# Recognising the Aromatic Edge of a DUF3850 Domain

A phenylalanine on a loop of the DUF3850 domain-containing protein from an Acidobacteriota bacterium marked the site addressed by this 94-residue minibinder. Beside it lay a second phenylalanine, an edge strand and a pair of aspartates. Every structure and binding effect described here was predicted by computation rather than measured.

Target sequence: MQDFQRYLKKSTAAVVAVQLDLDFEGFAYEKWGGTQRCKKGDWVLCNEGDTYTVDGAVFERTYHRVGKGLYVKTAAVWARVADESGTIRTIEGSTDYAAGDYIVYNDEDRTEGYAVSRARFEEMYAPAPDED

Starting binder: MIKEIKLKEFKLGDYEFEVFLIKDEDDDDDEEKESINLRYIGKKTGKKIPIIRLKNDGDYSDEQVKSLVKAIVKIFPGNKKEAIEIVRKYEKKE

This is the structural model for those sequences.
Amino acid sequence: MQDFQRYLKKSTAAVVAVQLDLDFEGFAYEKWGGTQRCKKGDWVLCNEGDTYTVDGAVFERTYHRVGKGLYVKTAAVWARVADESGTIRTIEGSTDYAAGDYIVYNDEDRTEGYAVSRARFEEMYAPAPDED
Amino acid sequence: MIKEIKLKEFKLGDYEFEVFLIKDEDDDDDEEKESINLRYIGKKTGKKIPIIRLKNDGDYSDEQVKSLVKAIVKIFPGNKKEAIEIVRKYEKKE
């Protein structure tokens, strides 16, 4: 059983993003499968025709500018390759995975997890360098 | 000198909106700043009332501008009931 390792998103996964400035408190919009809200200071992200918003404080601590209007998520994820199929318990419930998938957490405390196919994960992420 | 360039028009019921690009050409030379604004067009006066501003971090390419225009048009009227309630507040001001 492998330990979780820290990974960073590759710069090729950049998104177009811009910050909202509103003269009112905020508004709701429909994203696939549900309603989401945004407010002044939040960021609008465009990823290959997919549009969504990210909380302003979250965006500023998790994204890095790599060009004019181009941003990459710089927050690390913790991931390992699954040896067997199984289920990830998450805050939202549970998610199934297959042997060979990556089990991925957005935080060290494993509060927000998901599964990604091996090919997809390796396309988007690389191991974070060690300083030693 | 400030320039305004109309990018798109759309309607939500009887309410008219436009999206435009603002350029500030007398800015400092290190970085030019632009913004993309959504305006409500007042029914009584035709007055253009800005309601959403997208803050630029420099000049965007034409392709980025096109993407951002699609994005704002998609999310703002995505909840029609609330969008109309927001516009009614601006109606009261004209």

The binder's fourth strand paired with the target's Gln19 and Asp21. Its first helix ran from the target's Val16 toward Phe27, and its second lay against Phe27 and the loop residue Phe24. All mutations were in the binder, and each mutant was compared with the template, the best design up to that point.

## Around the two phenylalanines

The first mutant, Ile52→Arg, replaced a strand residue that nestled against the target's Leu22, Phe24 and Phe27. Introducing it sharply decreased the predicted affinity. The arginine only grazed the target's Asp21, and the binder's Arg53 lost its salt bridge to Asp23. A long, charged side chain was probably a poor substitute in so nonpolar a cluster.

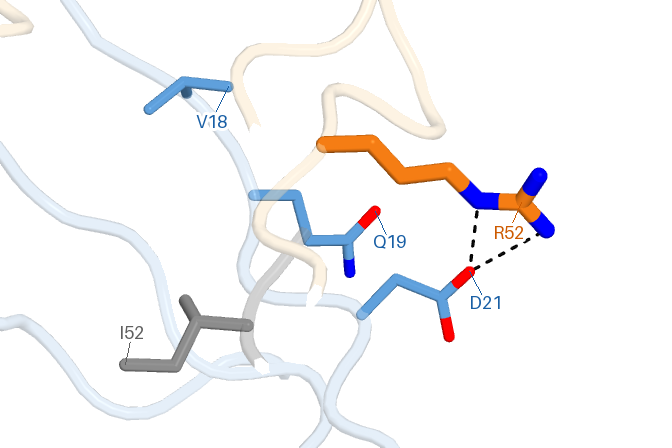
Ile52→Arg near the target's Val18, Gln19 and Asp21, with the old binder laid onto the new pose (old side chain gray, new orange, target residues blue). The close-ups each come from a single predicted structure, whose polar contacts are dashed; the description keeps to bonds found in a majority of the models.

Phe76→Leu + Glu82→His altered two residues that leaned on the target's Phe27; the glutamate also hydrogen-bonded to the backbone of Ala28 and formed a salt bridge with Arg37. Introduced into the template, the pair produced a large loss in predicted binding. The complex could no longer be modelled with confidence, so neither new side chain could be placed or separately blamed.

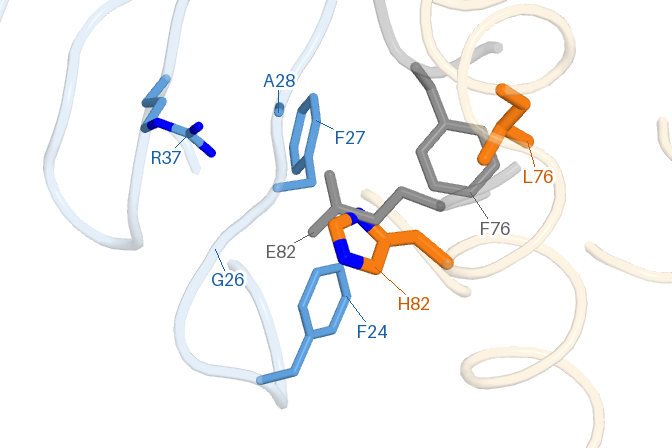
Phe76→Leu + Glu82→His with the target's Phe24, Phe27, Ala28 and Arg37.

## The paired strand and its neighbours

In Lys55→Trp + Ile86→Trp, the lysine had made a backbone hydrogen bond with the target's Gln19 and touched Asp21, while the isoleucine had rested on Phe24. The model suggested that the mutations left affinity lower than before. Trp55 hydrogen-bonded to the target's Asp21, and Trp86 met Asp23 and Phe24. However, the Gln19 bond vanished, as did the salt bridge from the binder's Asp57 to the target's Arg65. The added bulk may have disturbed the seating of the binder.

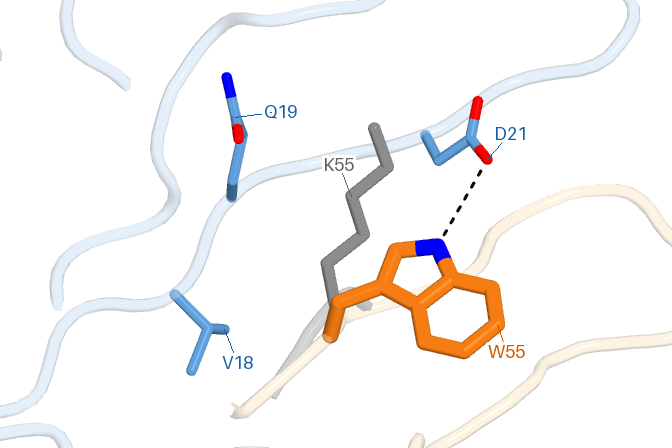
Lys55→Trp with the target's Val18, Gln19 and Asp21.

Leu54→Ile + Ile72→Val changed a residue lying on the target's Val18 and another with no lasting target contact. The pair was worth a look, because it severely impaired predicted binding. Ile54 kept Val18 and reached the target's Leu20, Val72 stayed out of contact, and the binder's Tyr90 left the target's Phe24. These contacts hardly explained so large a loss, which may have arisen within the binder's own packing.

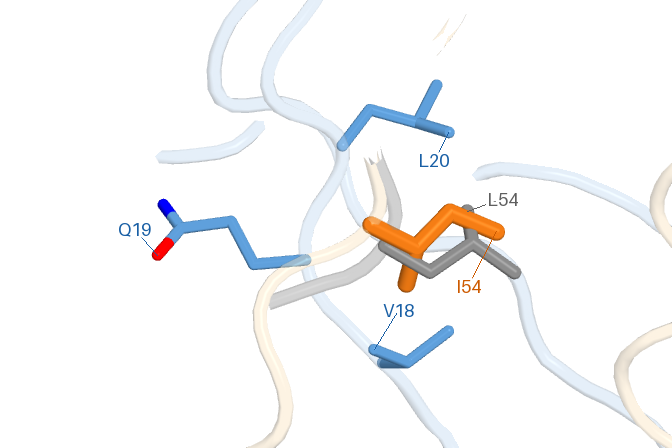
Leu54→Ile with the target's Val18, Gln19 and Leu20.

Tyr90→Phe removed the hydroxyl from a ring stacked against the target's Phe24. Introducing it left the predicted affinity essentially unchanged. Phe90 touched both Phe24 and Asp23, and the binder's Ile51 gained a backbone hydrogen bond with that aspartate. The ring apparently did the work without the hydroxyl.

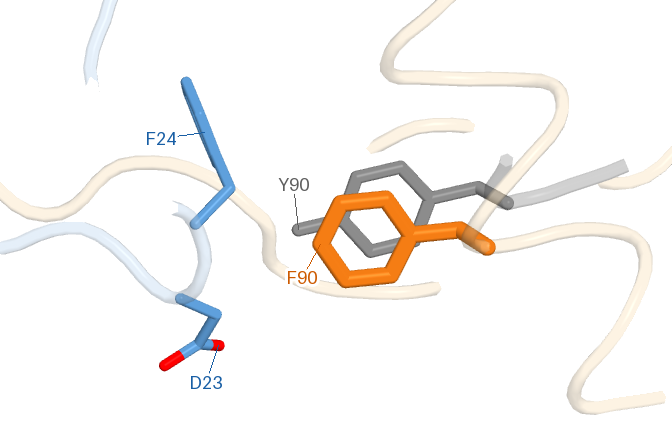
Tyr90→Phe with the target's Asp23 and Phe24.

Arg53→Lys + Ala71→Ile replaced an arginine that paired backbones with the target's Asp21 and formed salt bridges with Asp21 and Asp23, along with an alanine facing the target's Thr51. In the template, the pair produced a large loss in computed binding. Lys53 kept the backbone bond but not the salt bridges, and Ile71 spread onto the target's Val44 and Cys46. Either the missing guanidinium group or crowding beneath the helix could have been responsible.

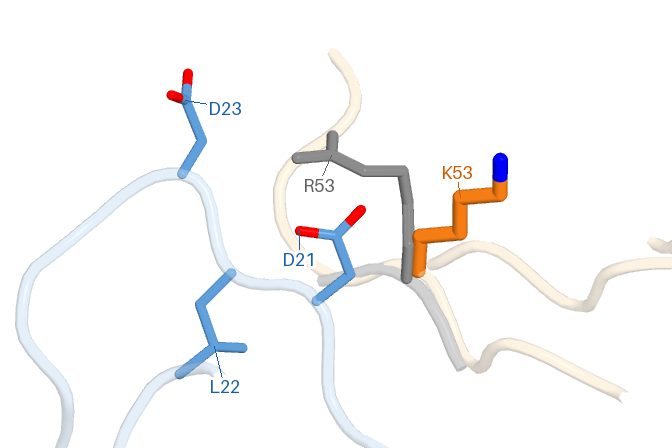
Arg53→Lys with the target's Asp21, Leu22 and Asp23.

## The end of the strand and the following loop

Tyr60→Leu + Tyr90→Phe exchanged one tyrosine lying over the target's Lys68 and Gly69 and another on Phe24. The model suggested that affinity remained about where it was. Leu60 scarcely reached its former partners, while Phe90 behaved as before and the binder's Lys55 gained a salt bridge to the target's Asp21. Since Tyr90→Phe alone had been neutral, the ring at position 60 seemed dispensable in this template.

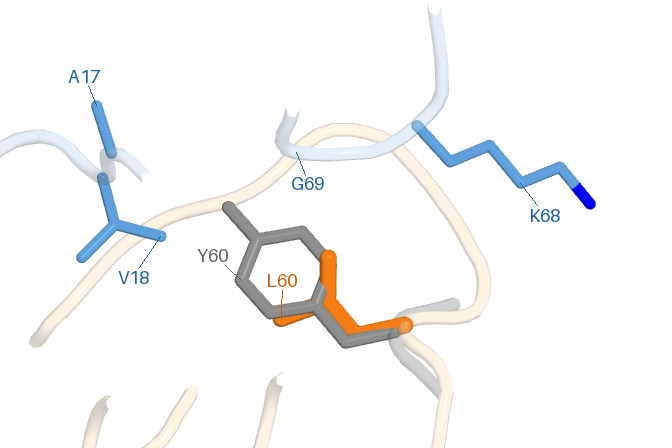
Tyr60→Leu with the target's Ala17, Val18, Lys68 and Gly69.

Lys55→Tyr revisited the residue alongside the target's Gln19 and Asp21. It was of interest because it did not appreciably move predicted binding. The tyrosine lay against Asp21 and hydrogen-bonded to it, perhaps offsetting the lost backbone bond to Gln19. Neither that lost bond nor an aromatic ring here was therefore likely to explain the double tryptophan result by itself.

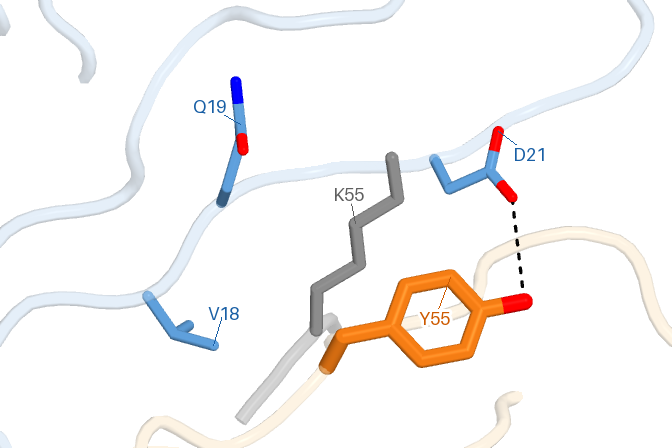
Lys55→Tyr with the target's Val18, Gln19 and Asp21.

In Asp57→Trp + Ser67→Phe, the aspartate had formed a salt bridge with the target's Arg65 and hydrogen bonds with Tyr71 and the Gly69 backbone; the serine had touched Cys46. Introducing both decreased the predicted affinity. Phe67 stayed on Cys46, but Trp57 abandoned the polar network for the target's Trp43. Losing that network was a plausible cause, though the bulk of Phe67 may have contributed.

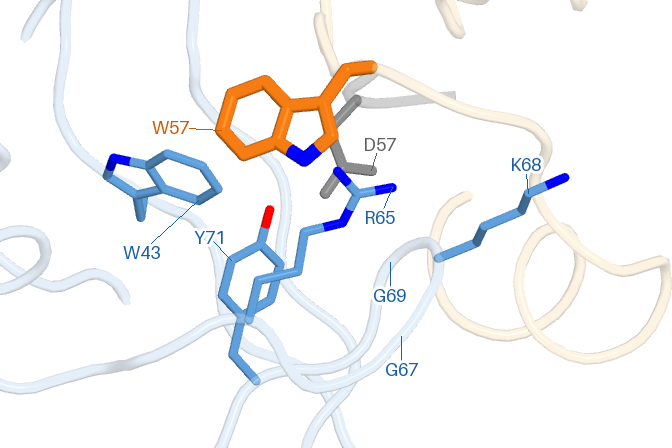
Asp57→Trp with the target's Trp43, Arg65, Gly69 and Tyr71.

## Opposite the target's Tyr29 and Phe27

Gly78→Ala added a methyl group to a loop residue that only brushed the target's Tyr29 and Glu30. Introduced into the template, it produced a gain in predicted binding, and this mutant became the new template. Ala78 settled against Tyr29, probably filling a small gap beside the ring and perhaps also stiffening the loop.

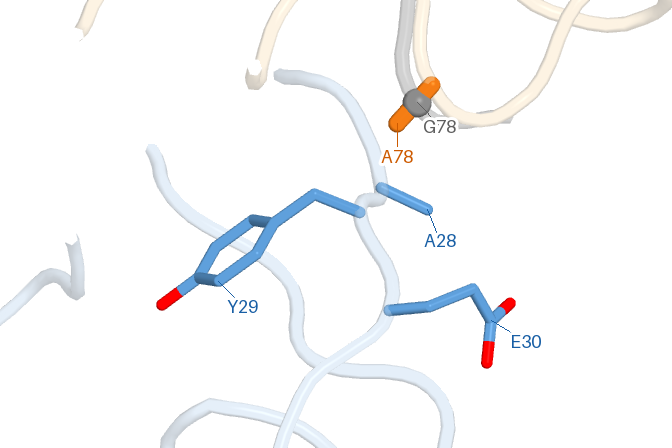
Gly78→Ala with the target's Ala28, Tyr29 and Glu30.

Asp59→Glu + Ile75→Leu changed a residue at the fringe of the target's Lys68 and one wedged among Phe27, Tyr29, Val44 and Thr51. The model suggested that the pair left affinity higher than before, and both mutations joined Ala78 in the template. Glu59 remained peripheral, while Leu75 kept only the aromatic partners. Leucine may have fitted the rings more comfortably, but the contacts did not establish this and neither mutation was tested alone.

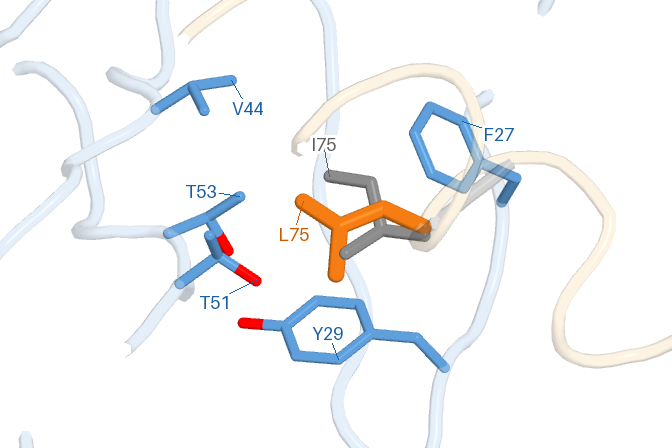
Ile75→Leu with the target's Phe27, Tyr29, Val44 and Thr51.

## The second helix and its approach

Asn56→Gly + Ile86→Val shortened residues that skimmed the target's Val18 and rested on Phe24, respectively. The pair merited attention because it impaired predicted binding. Both replacements kept those relationships, but the binder's Glu82 left the target's Phe27, and its Tyr60 lost a contact with Val18 and a hydrogen bond to the Ala17 backbone, both present in this template. A looser loop or thinner cover over Phe24 might have accounted for the loss.

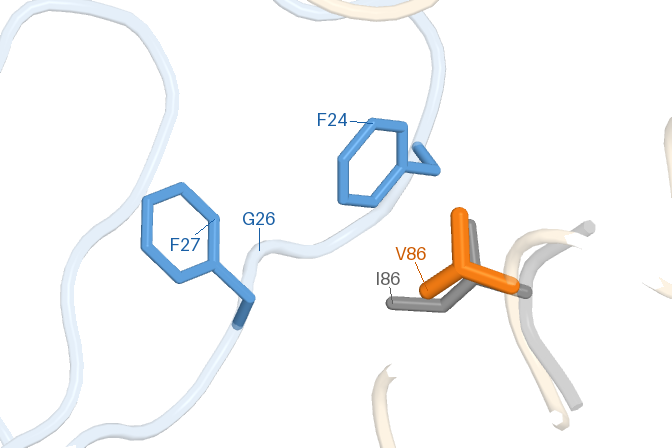
Ile86→Val with the target's Phe24, Gly26 and Phe27.

Ala83→Gln enlarged a second-helix residue that had no persistent target contact. Introducing it decreased the predicted affinity. The glutamine just reached the target's Phe27 and Ala28, while the binder's Tyr90 came off Phe24. The longer side chain may have nudged the helix out of place.

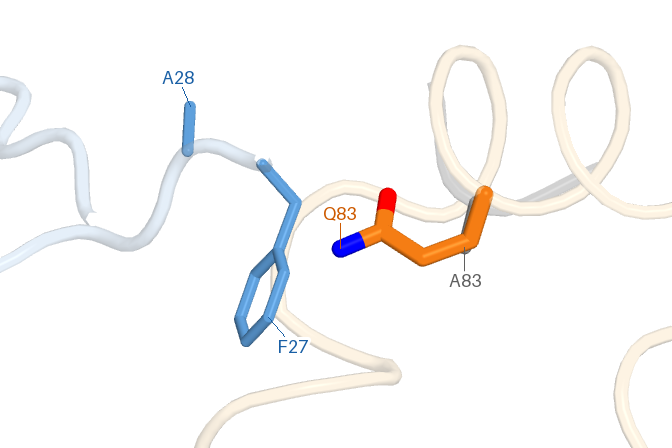
Ala83→Gln with the target's Phe27 and Ala28.

Asn79→Ser trimmed a loop residue that sat against the target's Ala28. Placed in the template, it produced a large loss in computed binding. Serine made only glancing contact with Ala28, and the binder's Tyr60 lost its bond to the target's Ala17. The effect seemed large for these changes, so asparagine may also have shaped the turn between the helices.

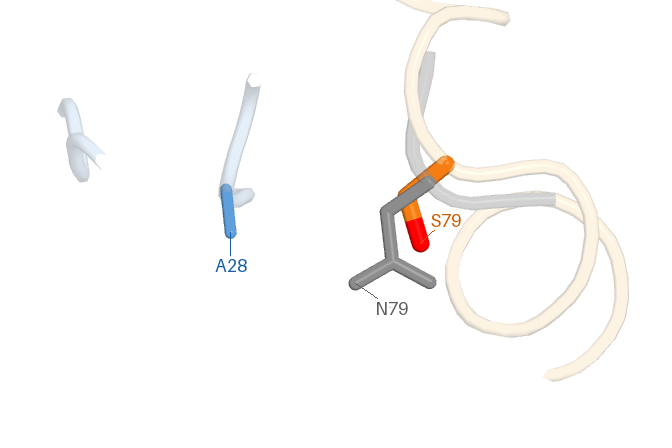
Asn79→Ser with the target's Ala28.

Phe76→Leu + Ile86→Val reduced side chains that met the target's Phe27 and Phe24, respectively. The model suggested that affinity ended far lower than before. Val86 still touched Phe24, but Leu76 had no stable target contact, and the binder's Ile52 lost Phe24. Both mutants containing Leu76 had now fared very poorly, which implicated the missing ring without isolating it.

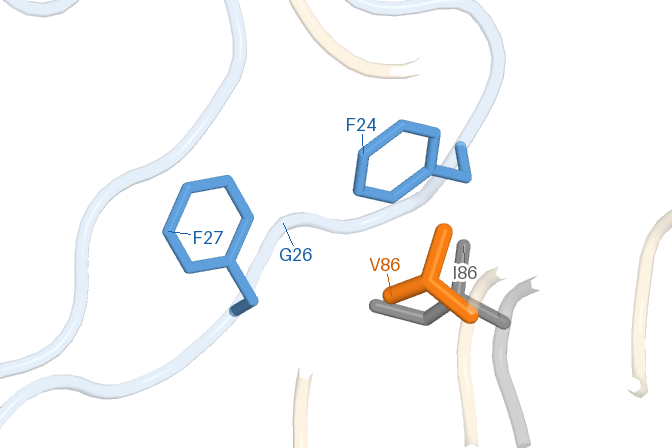
Ile86→Val, here accompanied by Phe76→Leu, with the target's Phe24, Gly26 and Phe27.

## Polar and nonpolar partners along the target's loop

Ile51→Gln replaced a strand residue that, in this template, only skirted the target from Asp21 to Phe24. It deserved a look because it greatly impaired predicted binding. Gln51 gained backbone hydrogen bonding with the target's Asp23, yet the binder's Tyr90 lost Phe24. The branched isoleucine may have supported the strand and its packing more than its light target contacts implied.

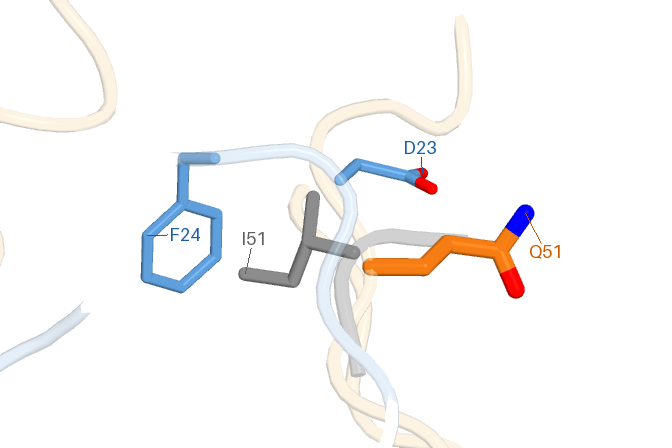
Ile51→Gln with the target's Asp23 and Phe24.

Glu82→Asp shortened the acid that engaged the target's Phe27, Ala28 and Arg37. Introducing it left the predicted affinity about the same. Aspartate gave up Phe27 but kept the hydrogen bond to the Ala28 backbone and the Arg37 salt bridge, and the binder's Asn79 gained a hydrogen bond to the target's Glu30. The carboxylate seemed to matter more than its reach.

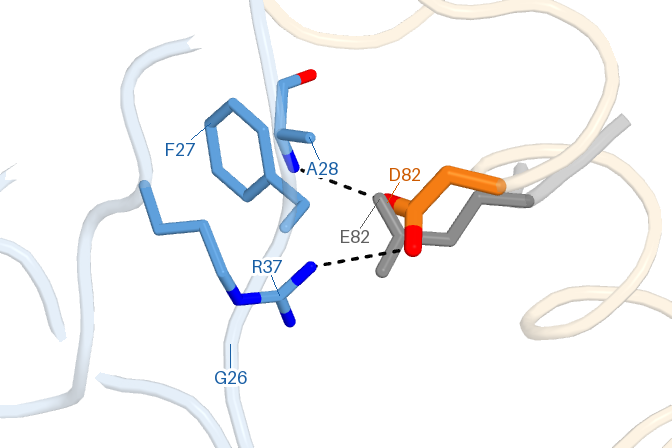
Glu82→Asp with the target's Phe27, Ala28 and Arg37.

Ile52→Ser put a small polar residue into the position enclosed by the target's Leu22, Phe24 and Phe27. Introduced into the template, it produced a loss in predicted binding. The pose shifted: Ser52 hydrogen-bonded to the target's Gln19 backbone, and the binder's Ile51 replaced Arg53 as the backbone partner of Asp21. Together with the arginine mutant, this suggested that a hydrophobic residue here held the strand in register.

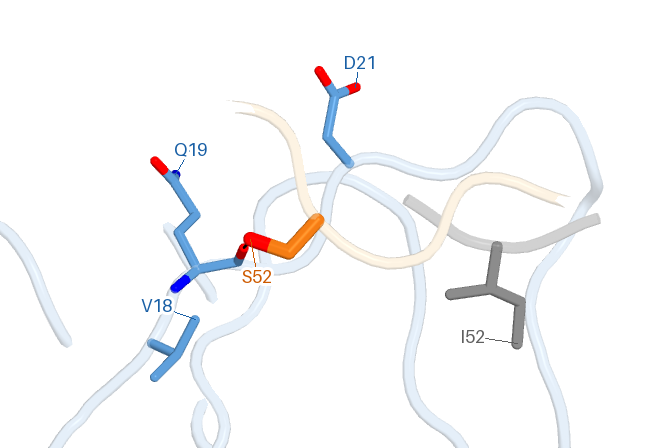
Ile52→Ser near the target's Val18, Gln19 and Asp21, with the old binder laid onto the new pose.

Arg53→Tyr + Glu82→Tyr replaced the salt-bridge partner of the target's Asp21 and Asp23, and that of its Arg37. The model suggested that the pair left affinity lower than before. Tyr53 retained the backbone pairing and hydrogen-bonded to Asp23, while Tyr82 lay on the target's Phe27 and Ala28. Neutral rings apparently could not make up for the lost salt bridges, although the cost could not be divided between the positions.

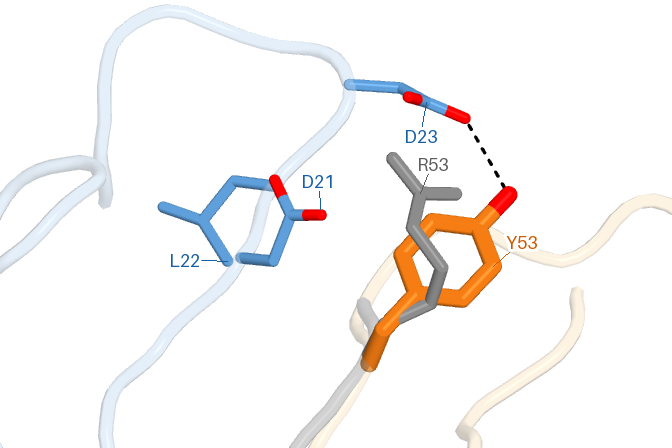
Arg53→Tyr with the target's Asp21, Leu22 and Asp23.

## The assembled interface

The best design carried Gly78→Ala + Asp59→Glu + Ile75→Leu. Its interface was modelled with confidence, and its predicted binding was far better than that of the starting binder.

Final binder: MIKEIKLKEFKLGDYEFEVFLIKDEDDDDDEEKESINLRYIGKKTGKKIPIIRLKNDGEYSDEQVKSLVKAIVKLFPANKKEAIEIVRKYEKKE

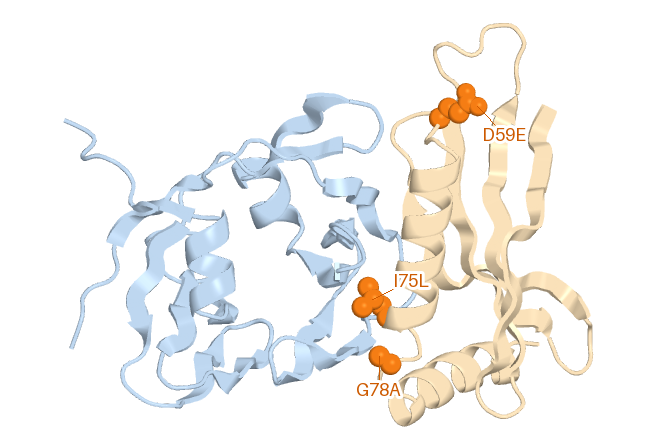
The final complex, with the target pale blue, the binder pale orange and the side chains that differ from the start as orange spheres.

The predictions favored a close nonpolar fit around the target's Phe24, Phe27 and Tyr29. In the binder this meant isoleucine at 52, alanine at 78, and either tyrosine or phenylalanine at 90. Phe76, Ile86 and Leu75 belonged to the same surface, though the evidence for each came only from paired mutations.

Around that surface, the predictions favored complementary charges: the binder's Arg53 for the target's Asp21 and Asp23, Asp57 for Arg65, and glutamate or aspartate at 82 for Arg37. These preferences also rested largely on double mutants. Binder positions 55 and 60 tolerated the tyrosine and leucine tried there, respectively.

The changes to avoid were polar replacements at binder positions 51 and 52, shortening Asn79, enlarging Ala83 and, less certainly, trading salt bridges for aromatic bulk. Extra contacts alone did not ensure better predicted binding; the gains came from small adjustments that left the strand pairing and charged partners in place.